A binder for this site on GrlR, a bacterial negative regulator of type III secretion, has to cover β-strands and a neighbouring loop that mix acidic, polar and hydrophobic side chains. Burying the hydrophobic ones can pay, but polar groups that lose their water need new partners. The binder here is a nanobody. Its structures and the effects of every substitution are computed, so real binding may differ.

Target: MIDGLWTVEVISNINLSGKGVLVFSNGRLLGGDEAYYYTGTYELEGEQIQGNVNIIRFDPESISVFGDIDKFSLIFYGDIENDSFVATTTVINNPSYQFKIIANKREDLP

Starting nanobody: QVQLVESGGGLVQPGGSLRLSCVDSRSISRYRILNWYRQAPGKERELVAALTPNGKTFYADSVKGRFTISRDNAKNTVYLQMRDLKPEDTAVYYCNLLSDSDDGDPPWGQGTQVTVSS

Backbone model:
């Protein structure tokens, strides 16, 4: 059951990291951290999750784990095991950045 | 040792078609995202298309409806079928294959040149 509240940790190839929360519900994902909000979609096939996420800064004065980027998008793919997954990503606008996403489910939807 | 070999580029007139290939010496089923990028002279490398193991695709807006990414696991090959080619598609095209066990930069091949001119 993927639907629920999840915590995410973003780890980059240059040792920047950040933590956030997101909700998966009915093929849509929504979430955020202290400086960015996330919107996107996902699909499941068996224990595999894939989709895309737009990541948009809402706090122009915060120091962000994503640096000075105001908006970017990811394509992601991961294997779900024990209410968690590690996702491989492609960053659409900036191929020098590589992110892994570590996601853990915390609660079912109410 | 992973070696990526891109091929299928060439000189083509506007409106023409090409199919690019990317061959891995090992099984491509080990990769989690298969990408095609391109780099035109004086420009940054940009994502053209991406494919996940379960068949989800992404295309840059500039190529939607004209380009198709696909794969053939039996031949360990990733394809980019390009139709209705335009001069602005002129670039070196690179495949980029991402796994869940990366230790640094993604492996880039040598690329294949696509030139669209009359």
């Amino acid at each position: 059951m993927i639907d629920g509240l999840w915590t995410v940790e973003v780890i980059s190839n240059i040792n920047l990291s950040g933590k956030g929360v997101l909700v998966f519900s009915n093929g849509r994902l929504l979430g955020g951290d202290e400086a960015y909000y996330y919107t996107g979609t996902y699909e499941l096939e068996g224990e595999q999750i894939q989709g895309n996420v737009n990541i948009i800064r809402f706090d122009p004065e915060s120091i962000s784990v994503f640096g000075d980027i105001d908006k970017f998008s990811l394509i992601f793919y991961g294997d779900i095991e024990n209410d968690s997954f590690v996702a491989t990503t492609t960053v659409i606008n900036n191929p020098s950045y590589q992110f892994k996403i570590i996601a853990n489910k915390r609660e079912d939807l109410p | 040792q992973v070696q990526l070999v891109e091929s299928g580029g060439g000189l083509v007139q506007p409106g023409g078609s090409l199919r690019l290939s990317c061959v891995d010496s090992r099984s491509i089923s080990r990769y989690r995202i298969l990408n095609w990028y391109r780099q035109a002279p004086g420009k940054e490398r940009e994502l053209v298309a991406a494919l996940t193991p379960n068949g989800k695709t992404f295309y840059a807006d500039s190529v939607k409806g004209r380009f198709t990414i696909s794969r053939d696991n039996a031949k360990n090959t990733v394809y980019l079928q390009m139709r209705d080619l335009k001069p602005e598609d002129t670039a070196v095209y690179y495949c980029n294959l991402l796994s869940d066990s990366d230790d640094g930069d993604p492996p880039w091949g040598q690329g294949t040149q696509v030139t669209v001119s009359s």

Numbering runs sequentially along each chain, without an antibody scheme. Substitutions are always in the nanobody. Each round is compared with the reference, the best design so far, beginning with the starting one.

## Round 1

What does I33P/K56Y/D105R do? It is predicted to bind much worse, with no reliable pose. In the reference, CDR1's I33 rests on the target's I75, Y77 and T88 to T90, while CDR2's K56 forms a salt bridge with target E43. Proline may distort the loop and tyrosine removes the charge, but the effects cannot be separated.

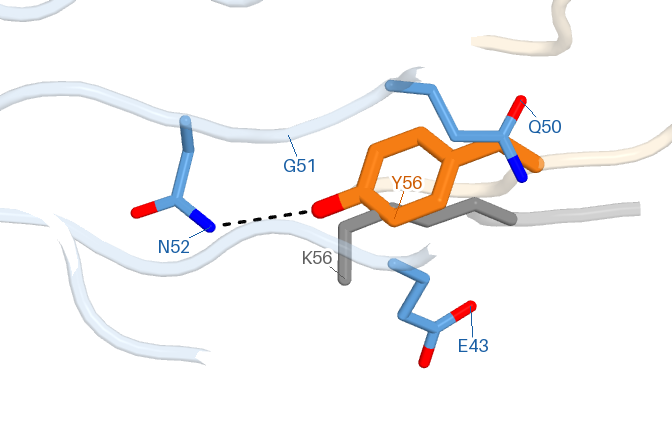
K56Y beside target E43, Q50, G51 and N52, with the old side chain gray, the new one orange and target residues blue. In every panel, a dashed line is a polar contact in that particular model; only those that persist from model to model count as bonds in the text.

## Round 2

How does R32Y/N54H/D102L fare? Predicted binding is far worse, and the placement becomes uncertain. The substitutions remove R32, the CDR1 partner of target D79, and N54, which hydrogen-bonds from CDR2 to target Q48. Either could matter; CDR3's D102 has no steady contact to lose.

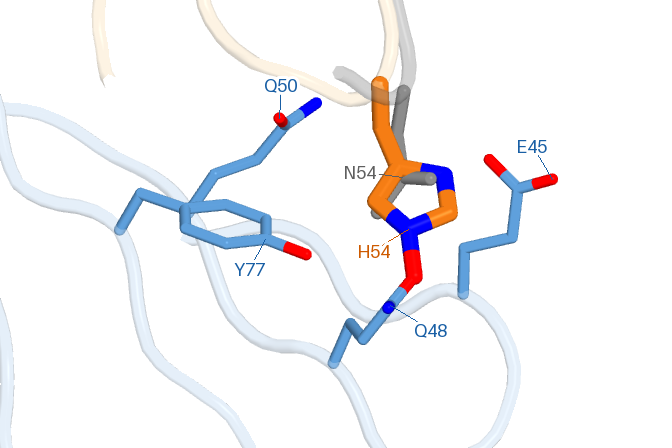
N54H with target E45, Q48, Q50 and Y77.

## Round 3

What follows from S99Y/D100G/G104R in CDR3? The variant is predicted to bind about as well, and the reference stays. Glycine removes an acid near the target's acidic D79, but the backbone hydrogen bond to target K100 also goes. The new R104 reaches target N13 and N15, while Y99 finds no steady partner. Gains and losses may cancel.

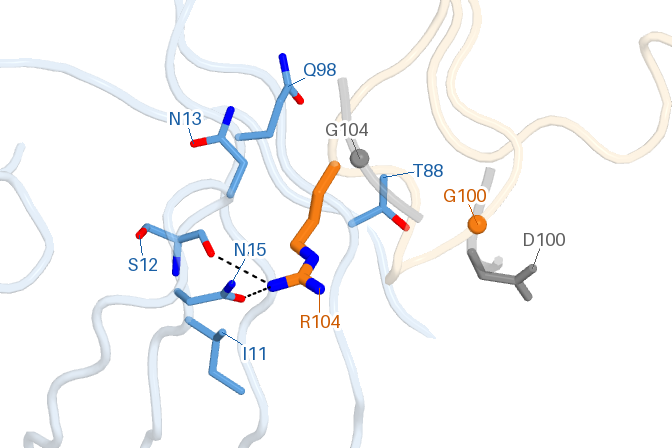
G104R and D100G near target N13, N15 and T88, with the old binder laid onto the new pose.

## Round 4

And R32Y/N35E, both in CDR1? The pair is predicted to bind much worse, leaving no dependable pose. Tyrosine cannot replace the salt bridge to target D79. N35 hydrogen-bonds to target T90 in the reference, and glutamate there might bury an unpaired charge.

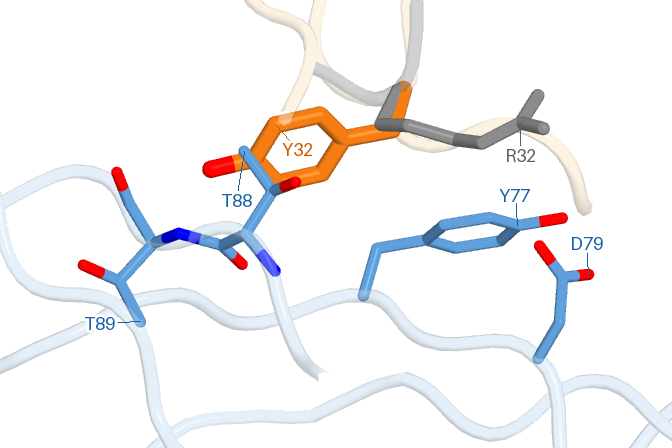
R32Y near target Y77, D79 and T88, with the variant laid onto the earlier design's pose.

## Round 5

Where does I33S/D100E lead? To much worse predicted binding and no trustworthy pose. Serine is too small and polar to reproduce isoleucine's packing on the target strands. That seems a likelier cause than lengthening the CDR3 acid, though neither is tested alone.

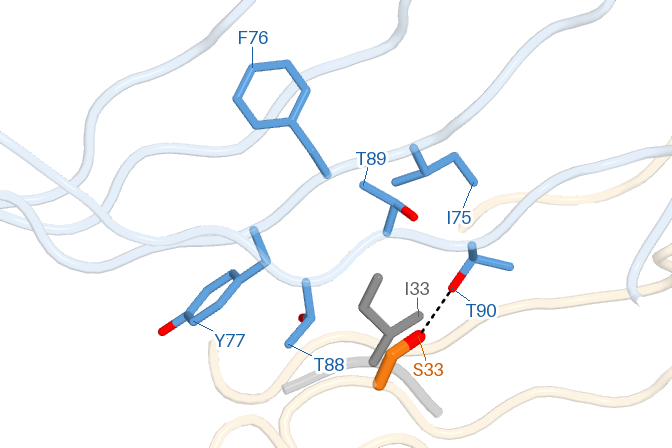
I33S with target I75, Y77, T88, T89 and T90.

## Round 6

What comes of N54L/F58W in CDR2? This design is predicted to bind better and becomes the reference. L54 trades asparagine's hydrogen bond to target Q48 for packing across E45, Q48, Q50 and Y77. W58 presents a larger ring to target I75 and I92, the same partners as phenylalanine. Extra nonpolar burial may outweigh the packing that CDR1 loses.

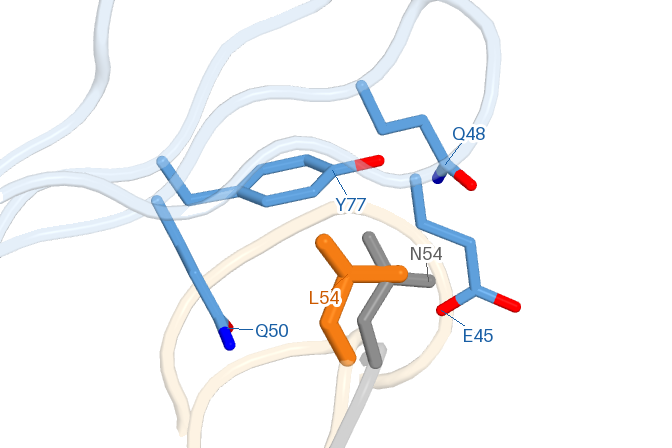
N54L with target E45, Q48, Q50 and Y77.

## Round 7

How about I33H/L98A? Binding is predicted to be far worse. H33 gains a hydrogen bond to target T90 but loses isoleucine's contact with Y77. CDR3's position 98 only grazes the target before and after. A polar ring may suit this patch poorly, or the smaller alanine may leave CDR3 less supported.

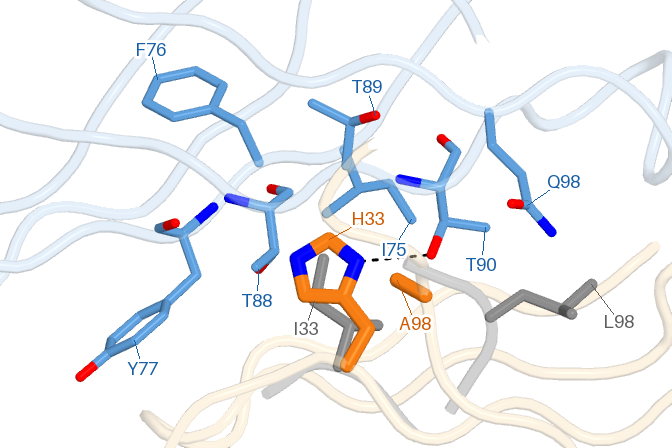
I33H and L98A near target I75, Y77, T89, T90 and Q98.

## Round 8

What is the effect of R32N/L54N/D105E? The variant is predicted to bind worse. N54 recovers its hydrogen bond to target Q48 but gives up leucine's packing on Q50 and Y77. E105 loses the hydrogen bond that D105 makes to target Q98 in the reference. Position 32 makes little contact either way.

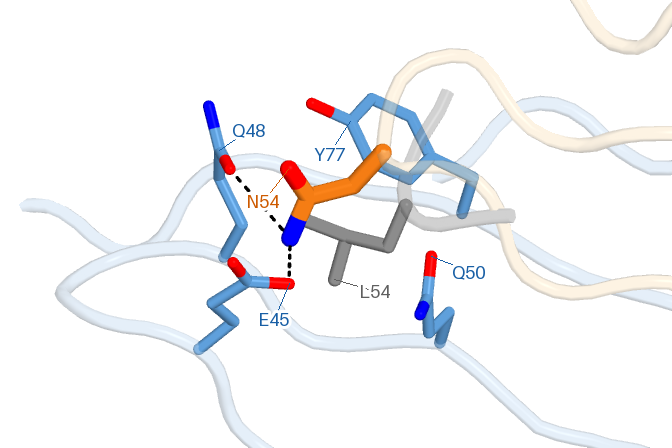
L54N with target E45, Q48, Q50 and Y77.

## Round 9

What does L54N do alone? It is predicted to bind much worse. Again position 54 exchanges packing on target Q50 and Y77 for a hydrogen bond to Q48, suggesting that leucine's coverage matters in this reference. The contacts do not explain why the drop exceeds that of round 8.

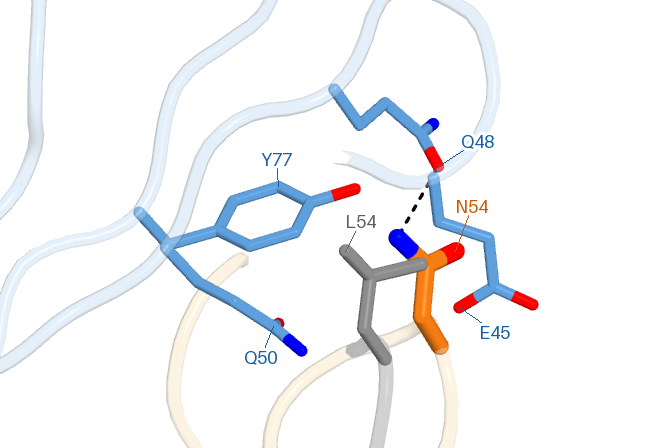
The single substitution L54N beside target E45, Q48, Q50 and Y77.

## Round 10

How does P53S in CDR2 compare? Predicted binding is better, and the substitution is carried forward. Serine lies against target Y77, as proline does. Elsewhere, R32 regains its packing on target Y77 and T88 and bridges to D79, while I33 loses contact with I75 and Y77. Releasing proline's backbone constraint may let the loops settle differently.

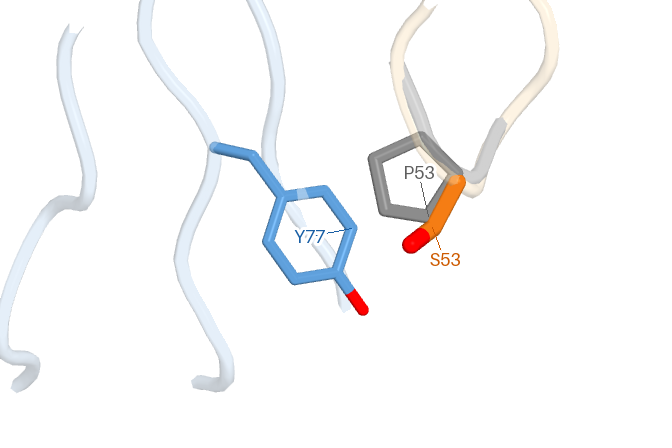
P53S next to target Y77.

## Round 11

What happens with L54K? The design is predicted to bind far worse. Lysine keeps contact with target Q48 and Y77, loses E45 and Q50, and forms no salt bridge despite the nearby acid. The framework gains hydrogen bonds to the target backbone, but CDR1 loses packing on T88 to T90. A charge here may displace the binder.

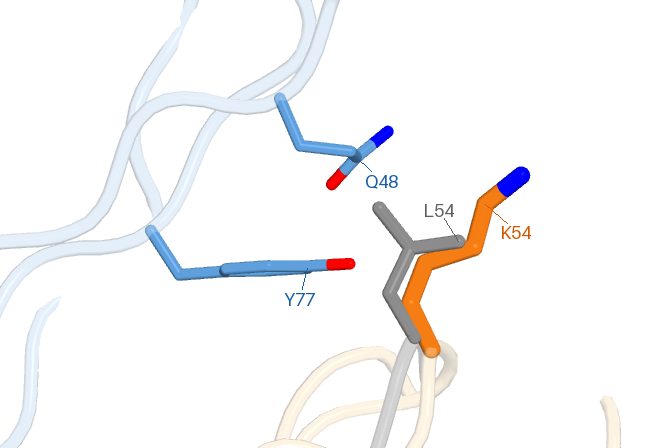
L54K near target Q48 and Y77, with the old binder laid onto the new pose.

## Round 12

What about T52K/D102T? Much worse binding is predicted, without a credible pose. CDR2's T52 hydrogen-bonds to target Q50 in the reference, whereas D102 only brushes target K100. A long, charged side chain at 52 is therefore the likelier problem.

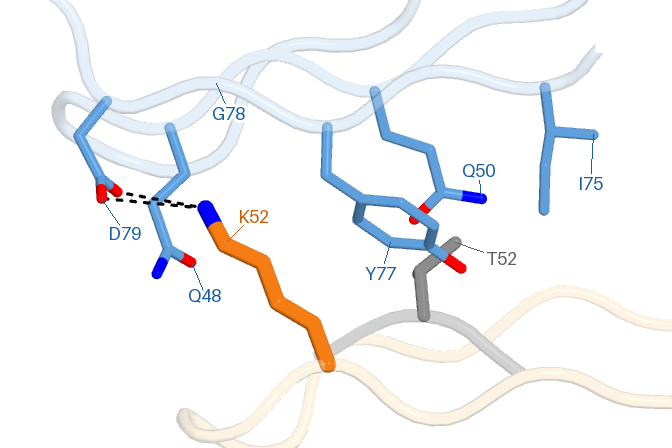
T52K among target Q48, Q50, I75, Y77 and D79.

## Round 13

How does L54F/S99W/S101D turn out? It is predicted to bind much worse. F54 touches the same target residues as leucine. W99 loses serine's backbone hydrogen bonds to target T88 and K100, although CDR3 forms others, and position 101 remains peripheral. The contacts point to no clear cause.

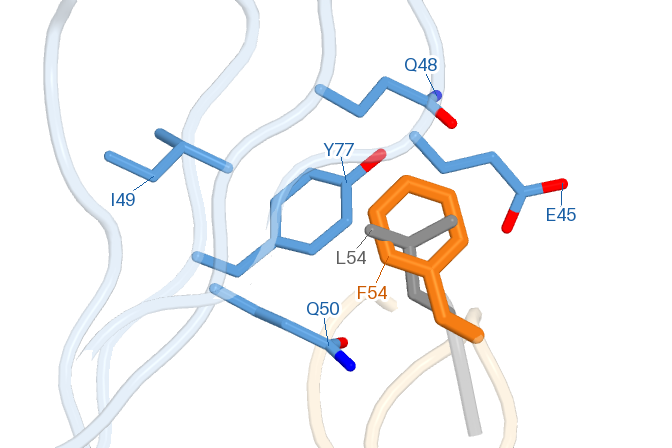
L54F with target E45, Q48, Q50 and Y77.

## Round 14

What does R32L change? On its own, it is predicted to bind far worse. Leucine still lies on target Y77 but loses arginine's contact with T88 and its salt bridge to D79. Hydrophobic packing alone seems insufficient here.

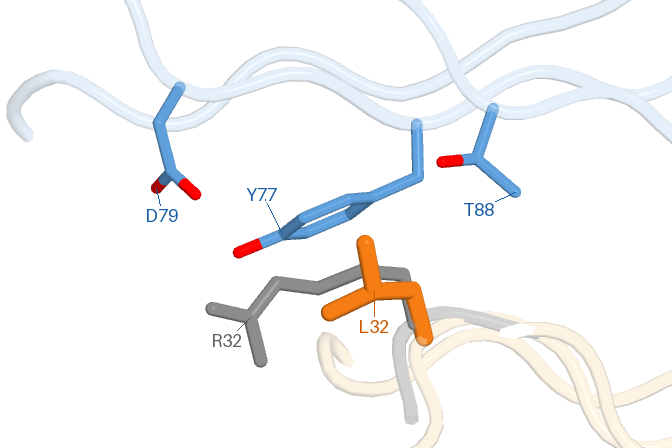
R32L with target Y77, D79 and T88.

## Round 15

And R32Q/K56L? Predicted binding is essentially unchanged, so the reference stays. Q32 has no salt bridge, but packs on target Y77 and T88 and hydrogen-bonds to T88. L56 keeps lysine's packing on target Q50 and G51 and adds a backbone hydrogen bond. Position 32 may need reach and polarity more than charge, unless L56 masks a loss.

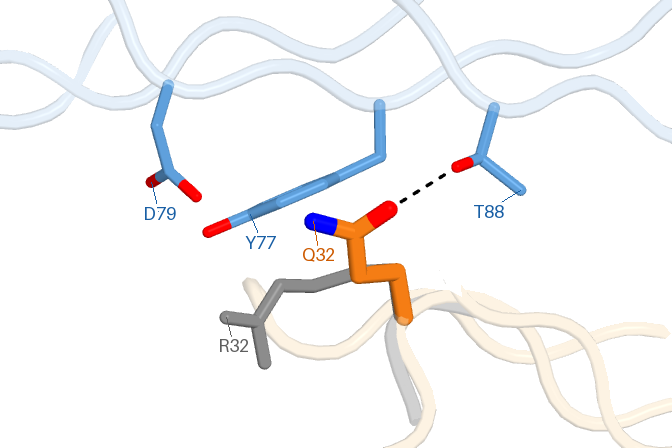
R32Q with target Y77, D79 and T88.

## Round 16

What results from T52L/L54N/D102I? The combination is predicted to bind better and becomes the reference. L52 gives up a hydrogen bond to target Q50 and packs on Q50 and Y77. N54 now hydrogen-bonds to target Q48 and Q50, with a backbone hydrogen bond to Y77, while I102 has no steady contact. Leucine at 52 may take over the coverage that L54 supplies, making asparagine viable, though no variant isolates this.

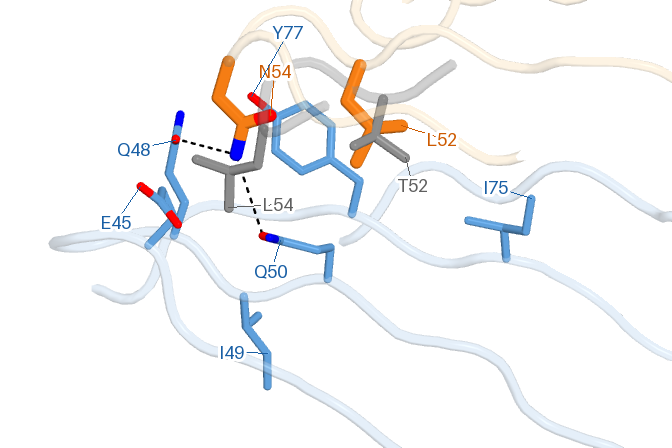
L54N and T52L with target E45, Q48, Q50, I75 and Y77.

## What this target wants

The round 16 design is the best overall. It differs from the start by T52L/P53S/F58W/D102I, has a confidently modelled interface and is predicted to bind far better.

Final nanobody: QVQLVESGGGLVQPGGSLRLSCVDSRSISRYRILNWYRQAPGKERELVAALLSNGKTWYADSVKGRFTISRDNAKNTVYLQMRDLKPEDTAVYYCNLLSDSIDGDPPWGQGTQVTVSS

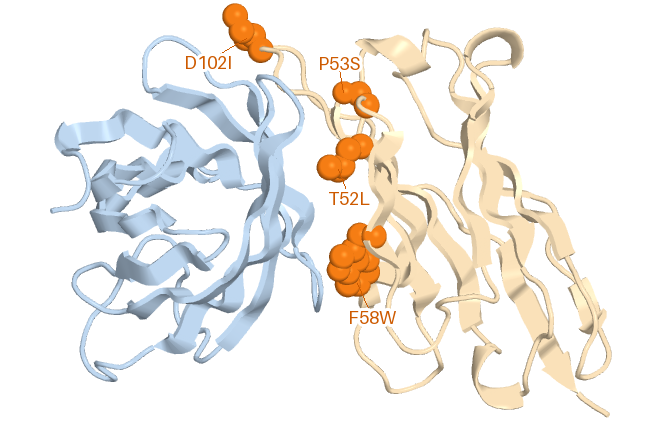
The final complex, with the target pale blue, the binder pale orange and side chains that differ from the start as orange spheres.

The predictions favor a leucine over target Q50 and Y77, supplied either from binder position 54 or from 52 with a hydrogen-bonding N54 nearby. They prefer serine to proline at 53. Position 32 appears to suit a long polar side chain, arginine or possibly glutamine, near target Y77, D79 and T88.

The favored designs also keep I33 on the target strands, N35 against target T90 and an aromatic ring at 58 over target I75 and I92, though none is tested alone. In the final model, framework Y37, R45 and L47 hydrogen-bond to the target backbone between V91 and N94.

The predictions argue against leucine at 32, lysine at 54, and asparagine at 54 with no leucine at 52. More tentatively, since other substitutions accompany them, they disfavor tyrosine at 32, proline or polar residues at 33, glutamate at 35, lysine at 52 and aromatic rings at 54.